Q: The target is an anti-sigma factor antagonist from Flavobacteriia: MSFKFEITNNASALIFSIGGKINSSEDTEGLLTQLERELKNQKKQFLFEVSNLEYITSTGLNFFIRSLTRIRNAGGELVVCNMHGTVEKLFKISKLNEIFIICPTVEEGLIKINAQQA

The starting antibody Fv, with heavy (HC) and light (LC) chains each numbered sequentially, is: VH: QVHLVQSGSELKKPGASVKVSCKASGYNFTRLAIKWVRQAPGQGLEWMGWIIVRIRYTAYAQGFTGRFVFSLDTSVDTAFLEISSLKTEDTGIYYCATPGDYAKQLGIGSGINFEVWGRGTLVTVSS VL: QSVLTQPPSASGTPGQSVNISCSGSSSNIDGSNVYWYQQLPGTAPKLLIYRNNKRPSGVPDRFSGSKSDTSASLAISGLRSEDEADYYCATVDSKLDEVLFGGGTKLTVL

Modelled complex:
């Protein structure tokens, strides 16, 4: 299953629903390009919904780190939701769970993002 | 408050190596990111790259992807910059800095409200 | 290969105001936070403005920052002799995925 994403605009945040597999940096270039456009449009609060993300490589970890650092440099925040399976294990082994805000559901993630704005 | 202490000046010949240290105190080192900036004599500031301590993630600016290596020793809360095969154009002051806590964001102002810089390490490369 | 352009020098007399410009592009200033640094002679840079227009604790309110489109500006009101320093803007460039510094502006207070 190839990498794909969809965007939902919620009043509190912009939600990227991410699915499939991340094998190389080319897989995520479209999302990173769209992220830059949204940052230029003054969006600052982002949520990655990853329930359908089945597999990533070490290159896929870099995609998450690049997204986080770019968003935080713009003064925003990124929350990751519905992480599971091998992706969750890889985050823990790589200790990314200590620098990312990870929530079990989109609803909880949106609450967390709203708290950041206060 | 976080405080960054850098190693003293270095005088080297071309072809040698140097290792500049940046010791953090007053905060949990593993929660920090460490940035590296060069300033050649009489010149402006030049971004070299950074390292996120907890995950050891490094990113180098394009001009620094070869002879320049960032590393860490978390047992002594110290970041390092190693420069190999030194050239005379490597002469300059090397700064470390931190934007503060890079772990899970707890909100703006959650312990570090502003960026902290070391005093710099002068590296002189001459024959 | 800095893509952030600053005037190489600026000057004023005590009590006056001065603006230091920083010109960038759609890949940097127009989408990223702008930071300003003050470097007094013989010292390390000090963060002066972060996130376009915010001051760290201890920075006087006579220093202010702004940005519009692809440009940013540092304003210094009520100039004092201790403001004589080099001033650098910085931001992230999305094409390079790197921090960029401006070339610096040497401010002289007469």
């Amino acid at each position: 299953m190839s990498f794909k994403f969809e965007i939902t605009n919620n009043a509190s945040a912009l939600i990227f629903s991410i699915g499939g597999k991340i094998n190389s940096s080319e897989d995520t270039e479209g999302l990173l390009t769209q992220l830059e456009r949204e940052l230029k449009n003054q969006k600052k609060q982002f949520l990655f919904e990853v329930s359908n993300l089945e597999y990533i490589t070490s290159t896929g970890l870099n995609f998450f780190i690049r997204s986080l650092t770019r968003i935080r440099n713009a003064g925003g925040e990124l929350v990751v939701c519905n992480m599971h399976g091998t992706v969750e294990k890889l985050f823990k082994i790589s200790k990314l769970n200590e620098i990312f805000i990870i929530c079990p559901t989109v609803e909880e993630g949106l609450i967390k993002i709203n708290a950041q704005q206060a | 408050q976080v405080h960054l202490v850098q190693s003293g000046s270095e005088l080297k010949k071309p072809g040698a190596s140097v290792k500049v240290s940046c010791k953090a105190s007053g905060y949990n080192f593993t929660r920090l990111a460490i940035k590296w900036v060069r300033q050649a004599p009489g010149q402006g500031l030049e971004w070299m790259g950074w390292i996120i301590v907890r995950i050891r993630y490094t990113a180098y600016a394009q001009g620094f992807t070869g002879r320049f290596v960032f590393s860490l020793d978390t047992s002594v809360d110290t970041a390092f910059l190693e420069i190999s095969s030194l050239k005379t154009e490597d002469t300059g002051i090397y700064y470390c800095a931190t934007p503060g806590d890079y772990a899970k964001q707890l909100g703006i102002g959650s312990g570090i409200n502003f960026e902290v810089w070391g005093r710099g390490t002068l590296v002189t490369v001459s024959s | 290969q800095s893509v952030l352009t600053q005037p190489p020098s600026a000057s004023g007399t005590p009590g006056q105001s001065v603006n230091i410009s920083c010109s960038g592009s759609s890949s940097n200033i127009d989408g990223s936070n702008v930071y300003w640094y003050q470097q007094l002679p013989g010292t390390a840079p000090k963060l002066l403005i972060y996130r376009n227009n915010k001051r760290p604790s201890g920075v006087p309110d006579r220093f202010s920052g702004s940005k519009s489109d692809t440009s940013a500006s540092l304003a210094i009101s009520g100039l004092r002799s201790e403001d004589e320093a080099d001033y650098y803007c910085a931001t992230v460039d999305s094409k390079l995925d790197e921090v960029l510094f401006g070339g610096g502006t040497k401010l002289t207070v007469l």

A: All structures and outcomes here are a model's predictions, plausible but not measured.

Q: What does HC I55->T/A103->K do?

A: HC I55 rests against the target's I65, K95, L96 and I99, and the HC A103 backbone hydrogen-bonds to target R72. The design ranks far lower. The pose shifts, HC T55 keeps only K95 and I99, and HC K103 finds no lasting partner. Threonine probably covers this hydrophobic patch poorly, though either mutation could be responsible.

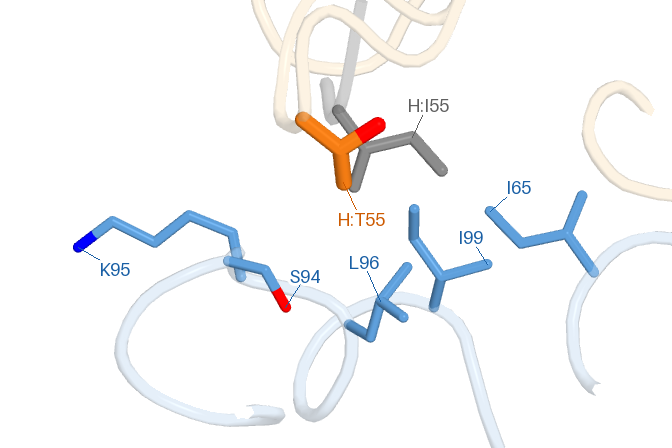
HC I55->T beside target I65, K95, L96 and I99, with the old side chain gray, the new one orange and target residues blue. Only one of the repeated predictions is pictured each time, with dashes for its possible hydrogen bonds; the discussion ignores those that don't recur across predictions.

Q: And HC Y102->K/A103->R?

A: HC Y102 lies against target T69, and both positions make backbone hydrogen bonds to target R72. This underperforms the starting design in silico. In a shifted pose, HC K102 loses contact and HC R103 only grazes target E77 and Q116. Extra positive charge may be unwelcome near R72.

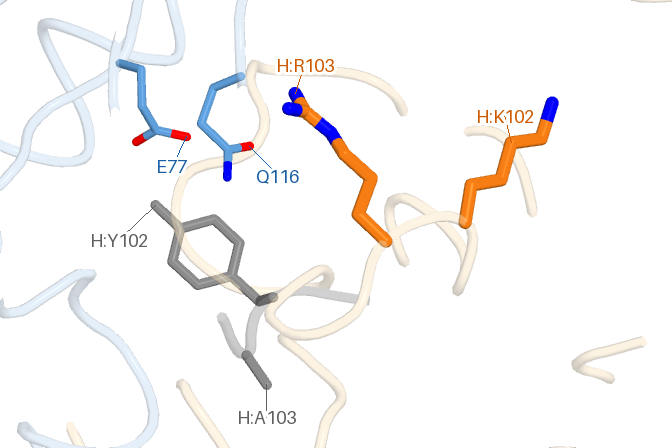
HC Y102->K/A103->R with target E77 and Q116, the old binder overlaid on the new pose.

Q: What about HC I108->P/N113->D?

A: Neither original residue has a steady target contact. The design comes out behind in the prediction. HC P108 reaches target T69, while HC D113 makes no lasting contact. The contacts don't explain the loss.

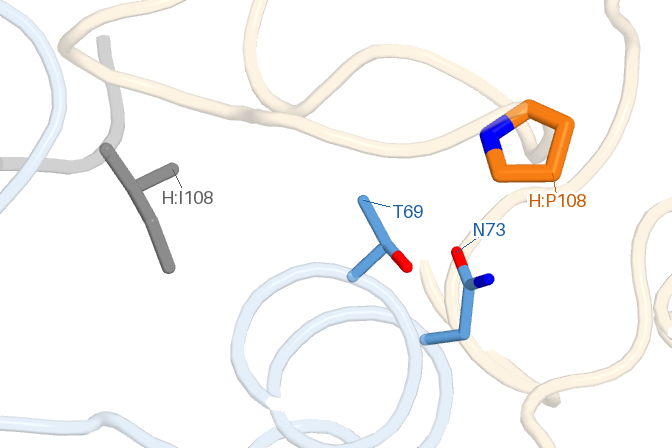
HC I108->P with target T69 and N73, the old binder overlaid on the new pose.

Q: How does LC S94->H/D97->L fare?

A: LC S94 sits against target E36, and LC D97 forms a salt bridge with target R66. The pair is predicted to destabilize the complex severely. LC H94 hydrogen-bonds to E36 and touches target R70, but LC L97 merely leans on R66. Losing the charge pairing likely outweighs the new contacts.

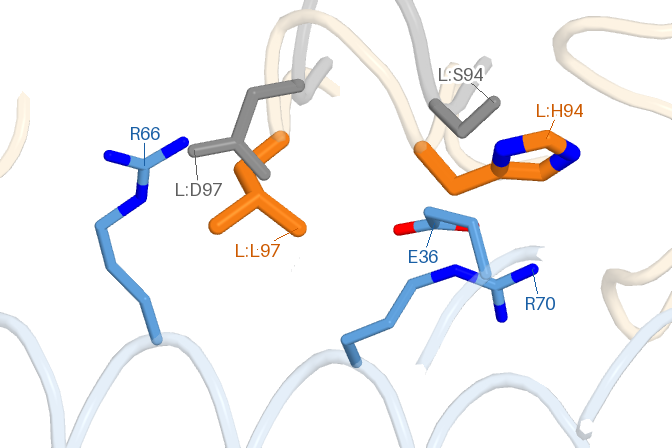
LC S94->H/D97->L with target E36, R66 and R70.

Q: What happens with HC G107->A and LC S26->T/N33->T?

A: HC G107 has no stable contact, and the LC S26 backbone bonds to target K40. LC N33 hydrogen-bonds to the backbone of target N73 and A74 and touches A74. The design ranks lower. The threonines keep similar contacts and HC A107 brushes target R72, but the pose moves and HC I55 leaves target I65, which may be the cost.

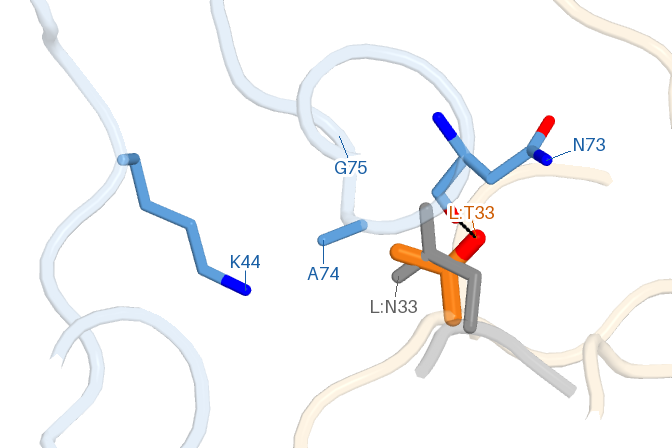
LC N33->T with target K44, N73, A74 and G75.

Q: And HC G109->L with LC N33->L?

A: HC G109 has no regular partner, while LC N33 bonds to the target backbone at N73 and A74. This outperforms the start in silico and becomes the working design. LC L33 makes a backbone-to-backbone hydrogen bond with N73 and nestles against target N73, A74 and G75. HC L109 only skims N73. Leucine's nonpolar cover of this helix end plausibly helps, although the mutations are not separated. HC I55 leaves target I65 here too, so that loss alone need not be decisive.

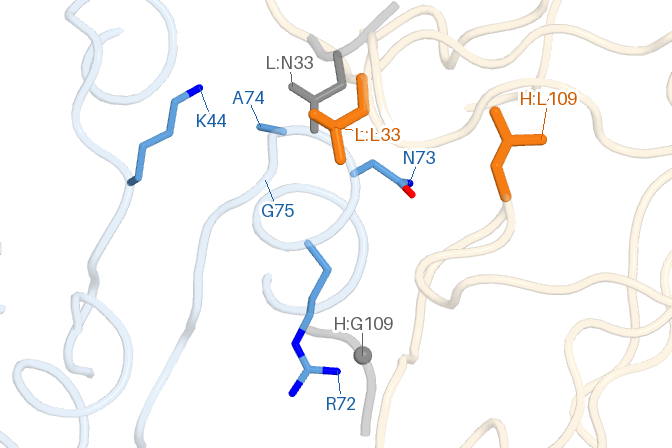
LC N33->L and HC G109->L with target R72, N73, A74 and G75.

Q: What does LC S27->L/L33->F/S94->G do?

A: LC S27 grazes target K40, LC L33 covers target N73 to G75, and LC S94 now hydrogen-bonds to target E36 and touches R70. The result falls behind the working design in the prediction. LC F33 covers the same residues without the backbone bond, LC G94 gives up the E36 bond, and LC L27 loses contact. The missing hydrogen bonds may account for it.

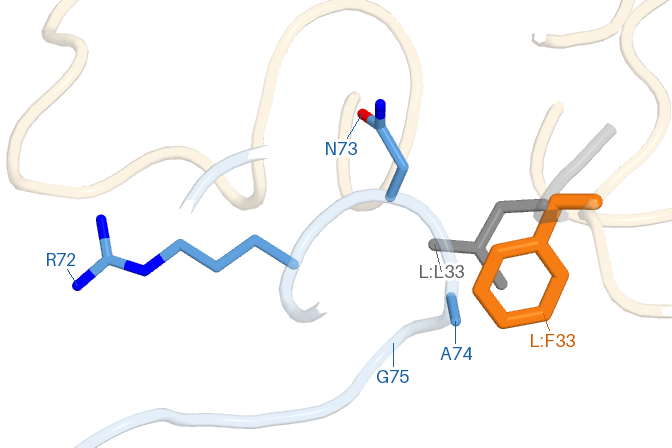
LC L33->F with target R72, N73, A74 and G75.

Q: What about HC R54->E with LC G31->E/S94->D?

A: HC R54 pairs with target E98, despite lying near the positive K95. The LC G31 backbone bonds to target R70, and LC S94 to target E36. The design ranks lower. Both new LC acids form salt bridges with target K40 but sit near E36, and HC E54 faces E98. Repulsion between like charges probably cancels the gains.

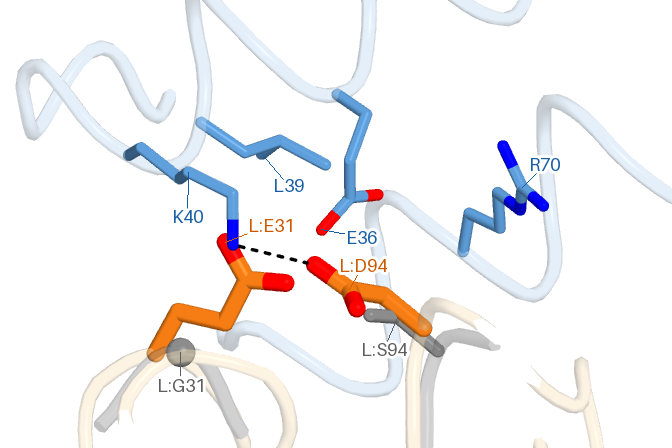
LC G31->E/S94->D with target E36, L39, K40 and R70.

Q: And LC S32->L/L33->N?

A: LC S32 hydrogen-bonds to target R70, and LC L33 lies over target N73 to G75. This underperforms in silico. LC L32 finds no steady partner, and LC N33 recovers its bonds to the target backbone but lacks leucine's packing. Either loss could matter.

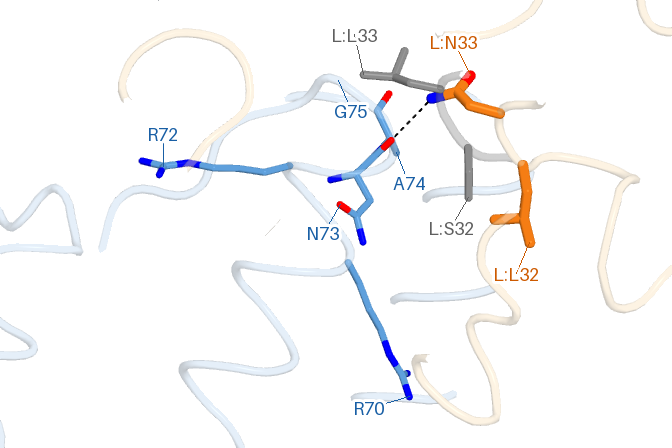
LC S32->L/L33->N with target R70, N73, A74 and G75.

Q: How does LC G31->Q/S32->W fare?

A: Both original residues hydrogen-bond to target R70, LC G31 through its backbone. The mutations are predicted to destabilize the complex. LC Q31 touches target K40, and LC W32 spreads over target L39, R70, N73 and A74. That broader contact apparently fails to repay lost hydrogen bonds, including the one from LC S26 to K40.

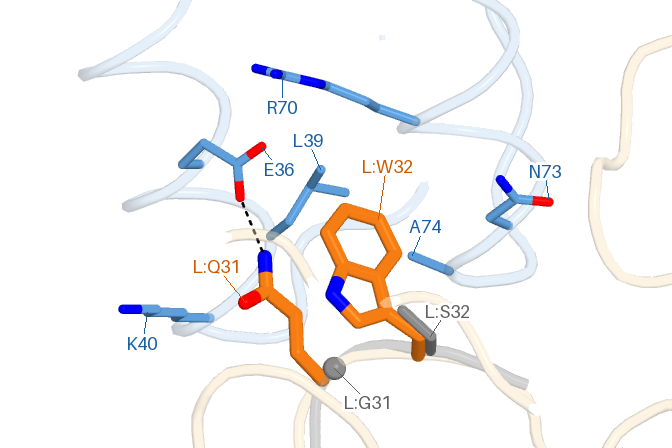
LC G31->Q/S32->W with target L39, K40, R70, N73 and A74.

Q: What happens with HC I108->S and LC S26->Y/G31->I?

A: HC I108 has no steady contact, while the backbones of LC S26 and G31 bond to target K40 and R70, respectively. This comes out ahead in the prediction and is the new working design. LC I31 settles against target L39 and K40, HC S108 gains a backbone hydrogen bond to target Q116, and LC Y26 hardly meets K40. LC D97 adds a salt bridge to R70. Isoleucine may suit L39 and lysine's hydrocarbon stem better than the polar residues tried there, but the credit is shared.

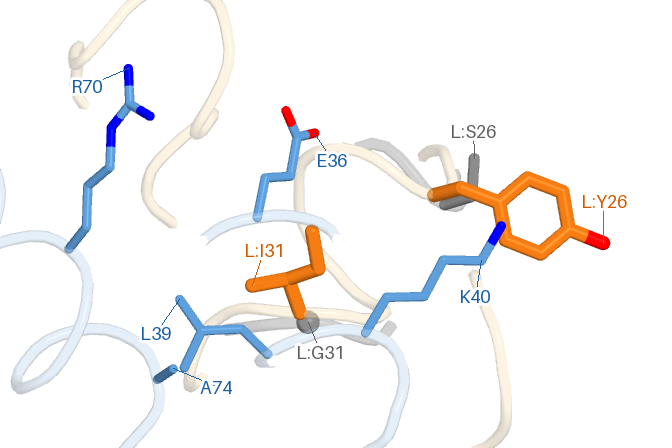
LC S26->Y/G31->I with target E36, L39, K40 and R70.

Q: What about HC Y102->T/L106->M with LC D97->Q?

A: HC Y102 now touches target I99, HC L106 has no firm contact, and LC D97 bridges target R66 and R70. The design ranks lower. HC M106 reaches target R72, but HC T102 loses contact and LC Q97 keeps only a hydrogen bond to R70. As with leucine there, a neutral side chain seems a poor substitute for the acid.

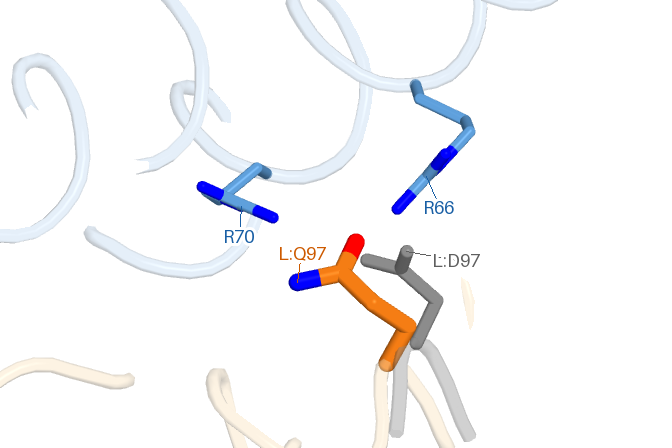
LC D97->Q with target R66 and R70.

Q: And HC L106->A with LC Y26->S?

A: HC L106 makes no lasting contact, and LC Y26 only brushes target K40. The prediction is about level, so the working design stays. The replacements are just as uninvolved, suggesting that the tyrosine contributed little to the earlier gain.

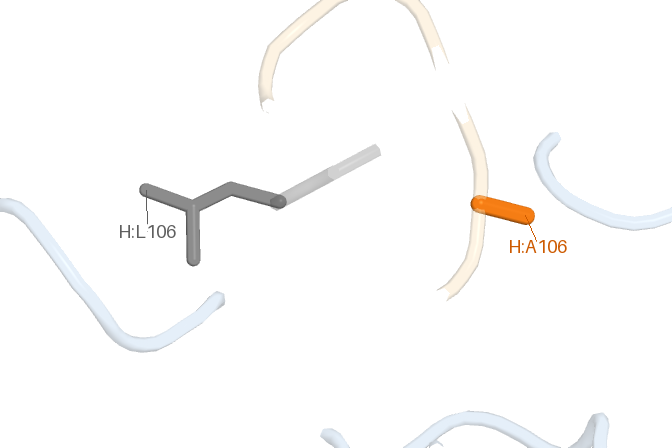
HC L106->A, with the old binder overlaid on the new pose and no target residue close enough to draw.

Q: What does HC D101->P with LC S32->N/L33->N do?

A: HC D101 has no steady partner, LC S32 now skims target N73 and A74, and LC L33 covers N73 to G75. It underperforms in silico. HC P101 stays unengaged. LC N32 touches N73 and bonds to the A74 backbone, while LC N33 keeps only the backbone bond to N73. Losing leucine's packing probably contributes, as may LC S94 losing its bonds to target E36 and R70.

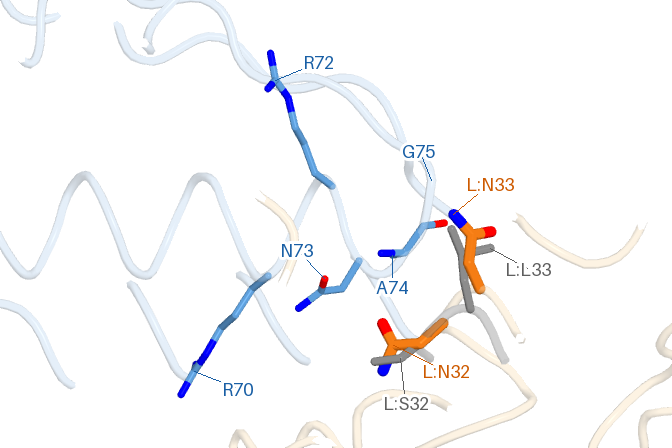
LC S32->N/L33->N with target R70, N73, A74 and G75.

Q: How does HC Y57->A/L109->M fare?

A: HC Y57 hydrogen-bonds to target N62 and rests on I65, while HC L109 has no consistent contact. The design comes out far behind in the prediction. HC A57 loses both interactions, and HC M109 just grazes target N73. Removing tyrosine's ring and hydroxyl is the likelier cause.

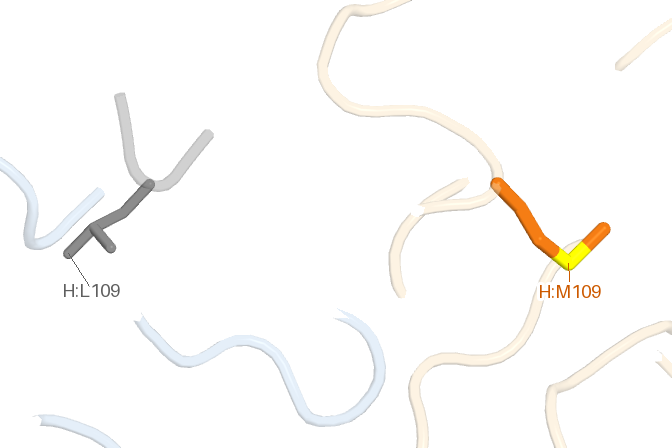
HC L109->M, with the old binder overlaid on the new pose and no target residue close enough to draw.

Q: And HC R54->K with LC L33->D?

A: HC R54 touches target K95 and pairs with E98, and LC L33 covers target N73 to G75. This ranks lower. HC K54 preserves the salt bridge and touches target I99. LC D33 keeps the backbone bond but packs against A74 alone, so a short, charged side chain probably suits this spot less well.

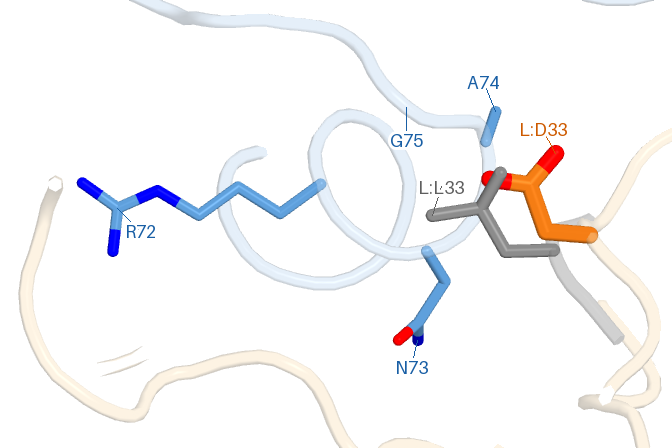
LC L33->D with target R72, N73, A74 and G75.

Q: Which design is best overall?

A: The one carrying HC I108->S/G109->L and LC S26->Y/G31->I/N33->L. It ranks far higher than the start, with a confidently predicted interface: VH: QVHLVQSGSELKKPGASVKVSCKASGYNFTRLAIKWVRQAPGQGLEWMGWIIVRIRYTAYAQGFTGRFVFSLDTSVDTAFLEISSLKTEDTGIYYCATPGDYAKQLGSLSGINFEVWGRGTLVTVSS VL: QSVLTQPPSASGTPGQSVNISCSGSYSNIDISLVYWYQQLPGTAPKLLIYRNNKRPSGVPDRFSGSKSDTSASLAISGLRSEDEADYYCATVDSKLDEVLFGGGTKLTVL

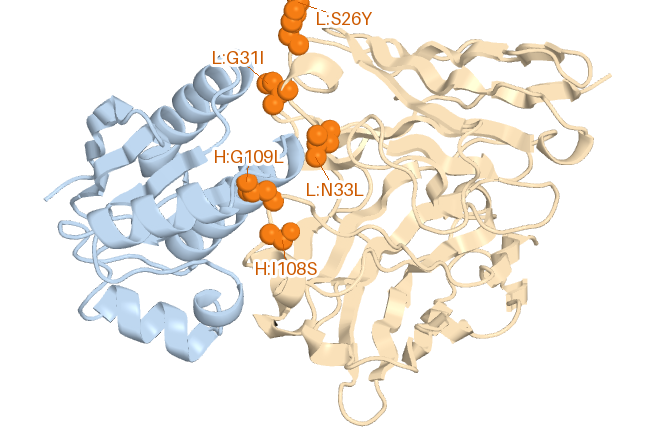
The final complex, with the target pale blue, the binder pale orange and side chains that differ from the start as orange spheres.

Q: What does this target want from a binder?

A: The predictions favor nonpolar side chains at LC 31 and 33: isoleucine against target L39 and K40, and leucine over target N73 to G75. They favor keeping HC I55 on the patch around target L96 and I99, HC Y57 at target N62 and I65, and HC Y102 against I99. Among polar contacts, they prefer an acid at LC 97 for target R66 and R70, arginine at HC 54 for target E98, and serine at LC 94 for target E36. LC 26 and HC 106 look tolerant.

They disfavor shrinking HC 55 or 57, neutralizing LC 97, placing acids near target E36 or E98, adding positive charge at HC 102 or 103, and putting bulky residues at LC 32 or polar or aromatic ones at LC 33. Every design combines mutations, so these preferences for single positions remain inferences.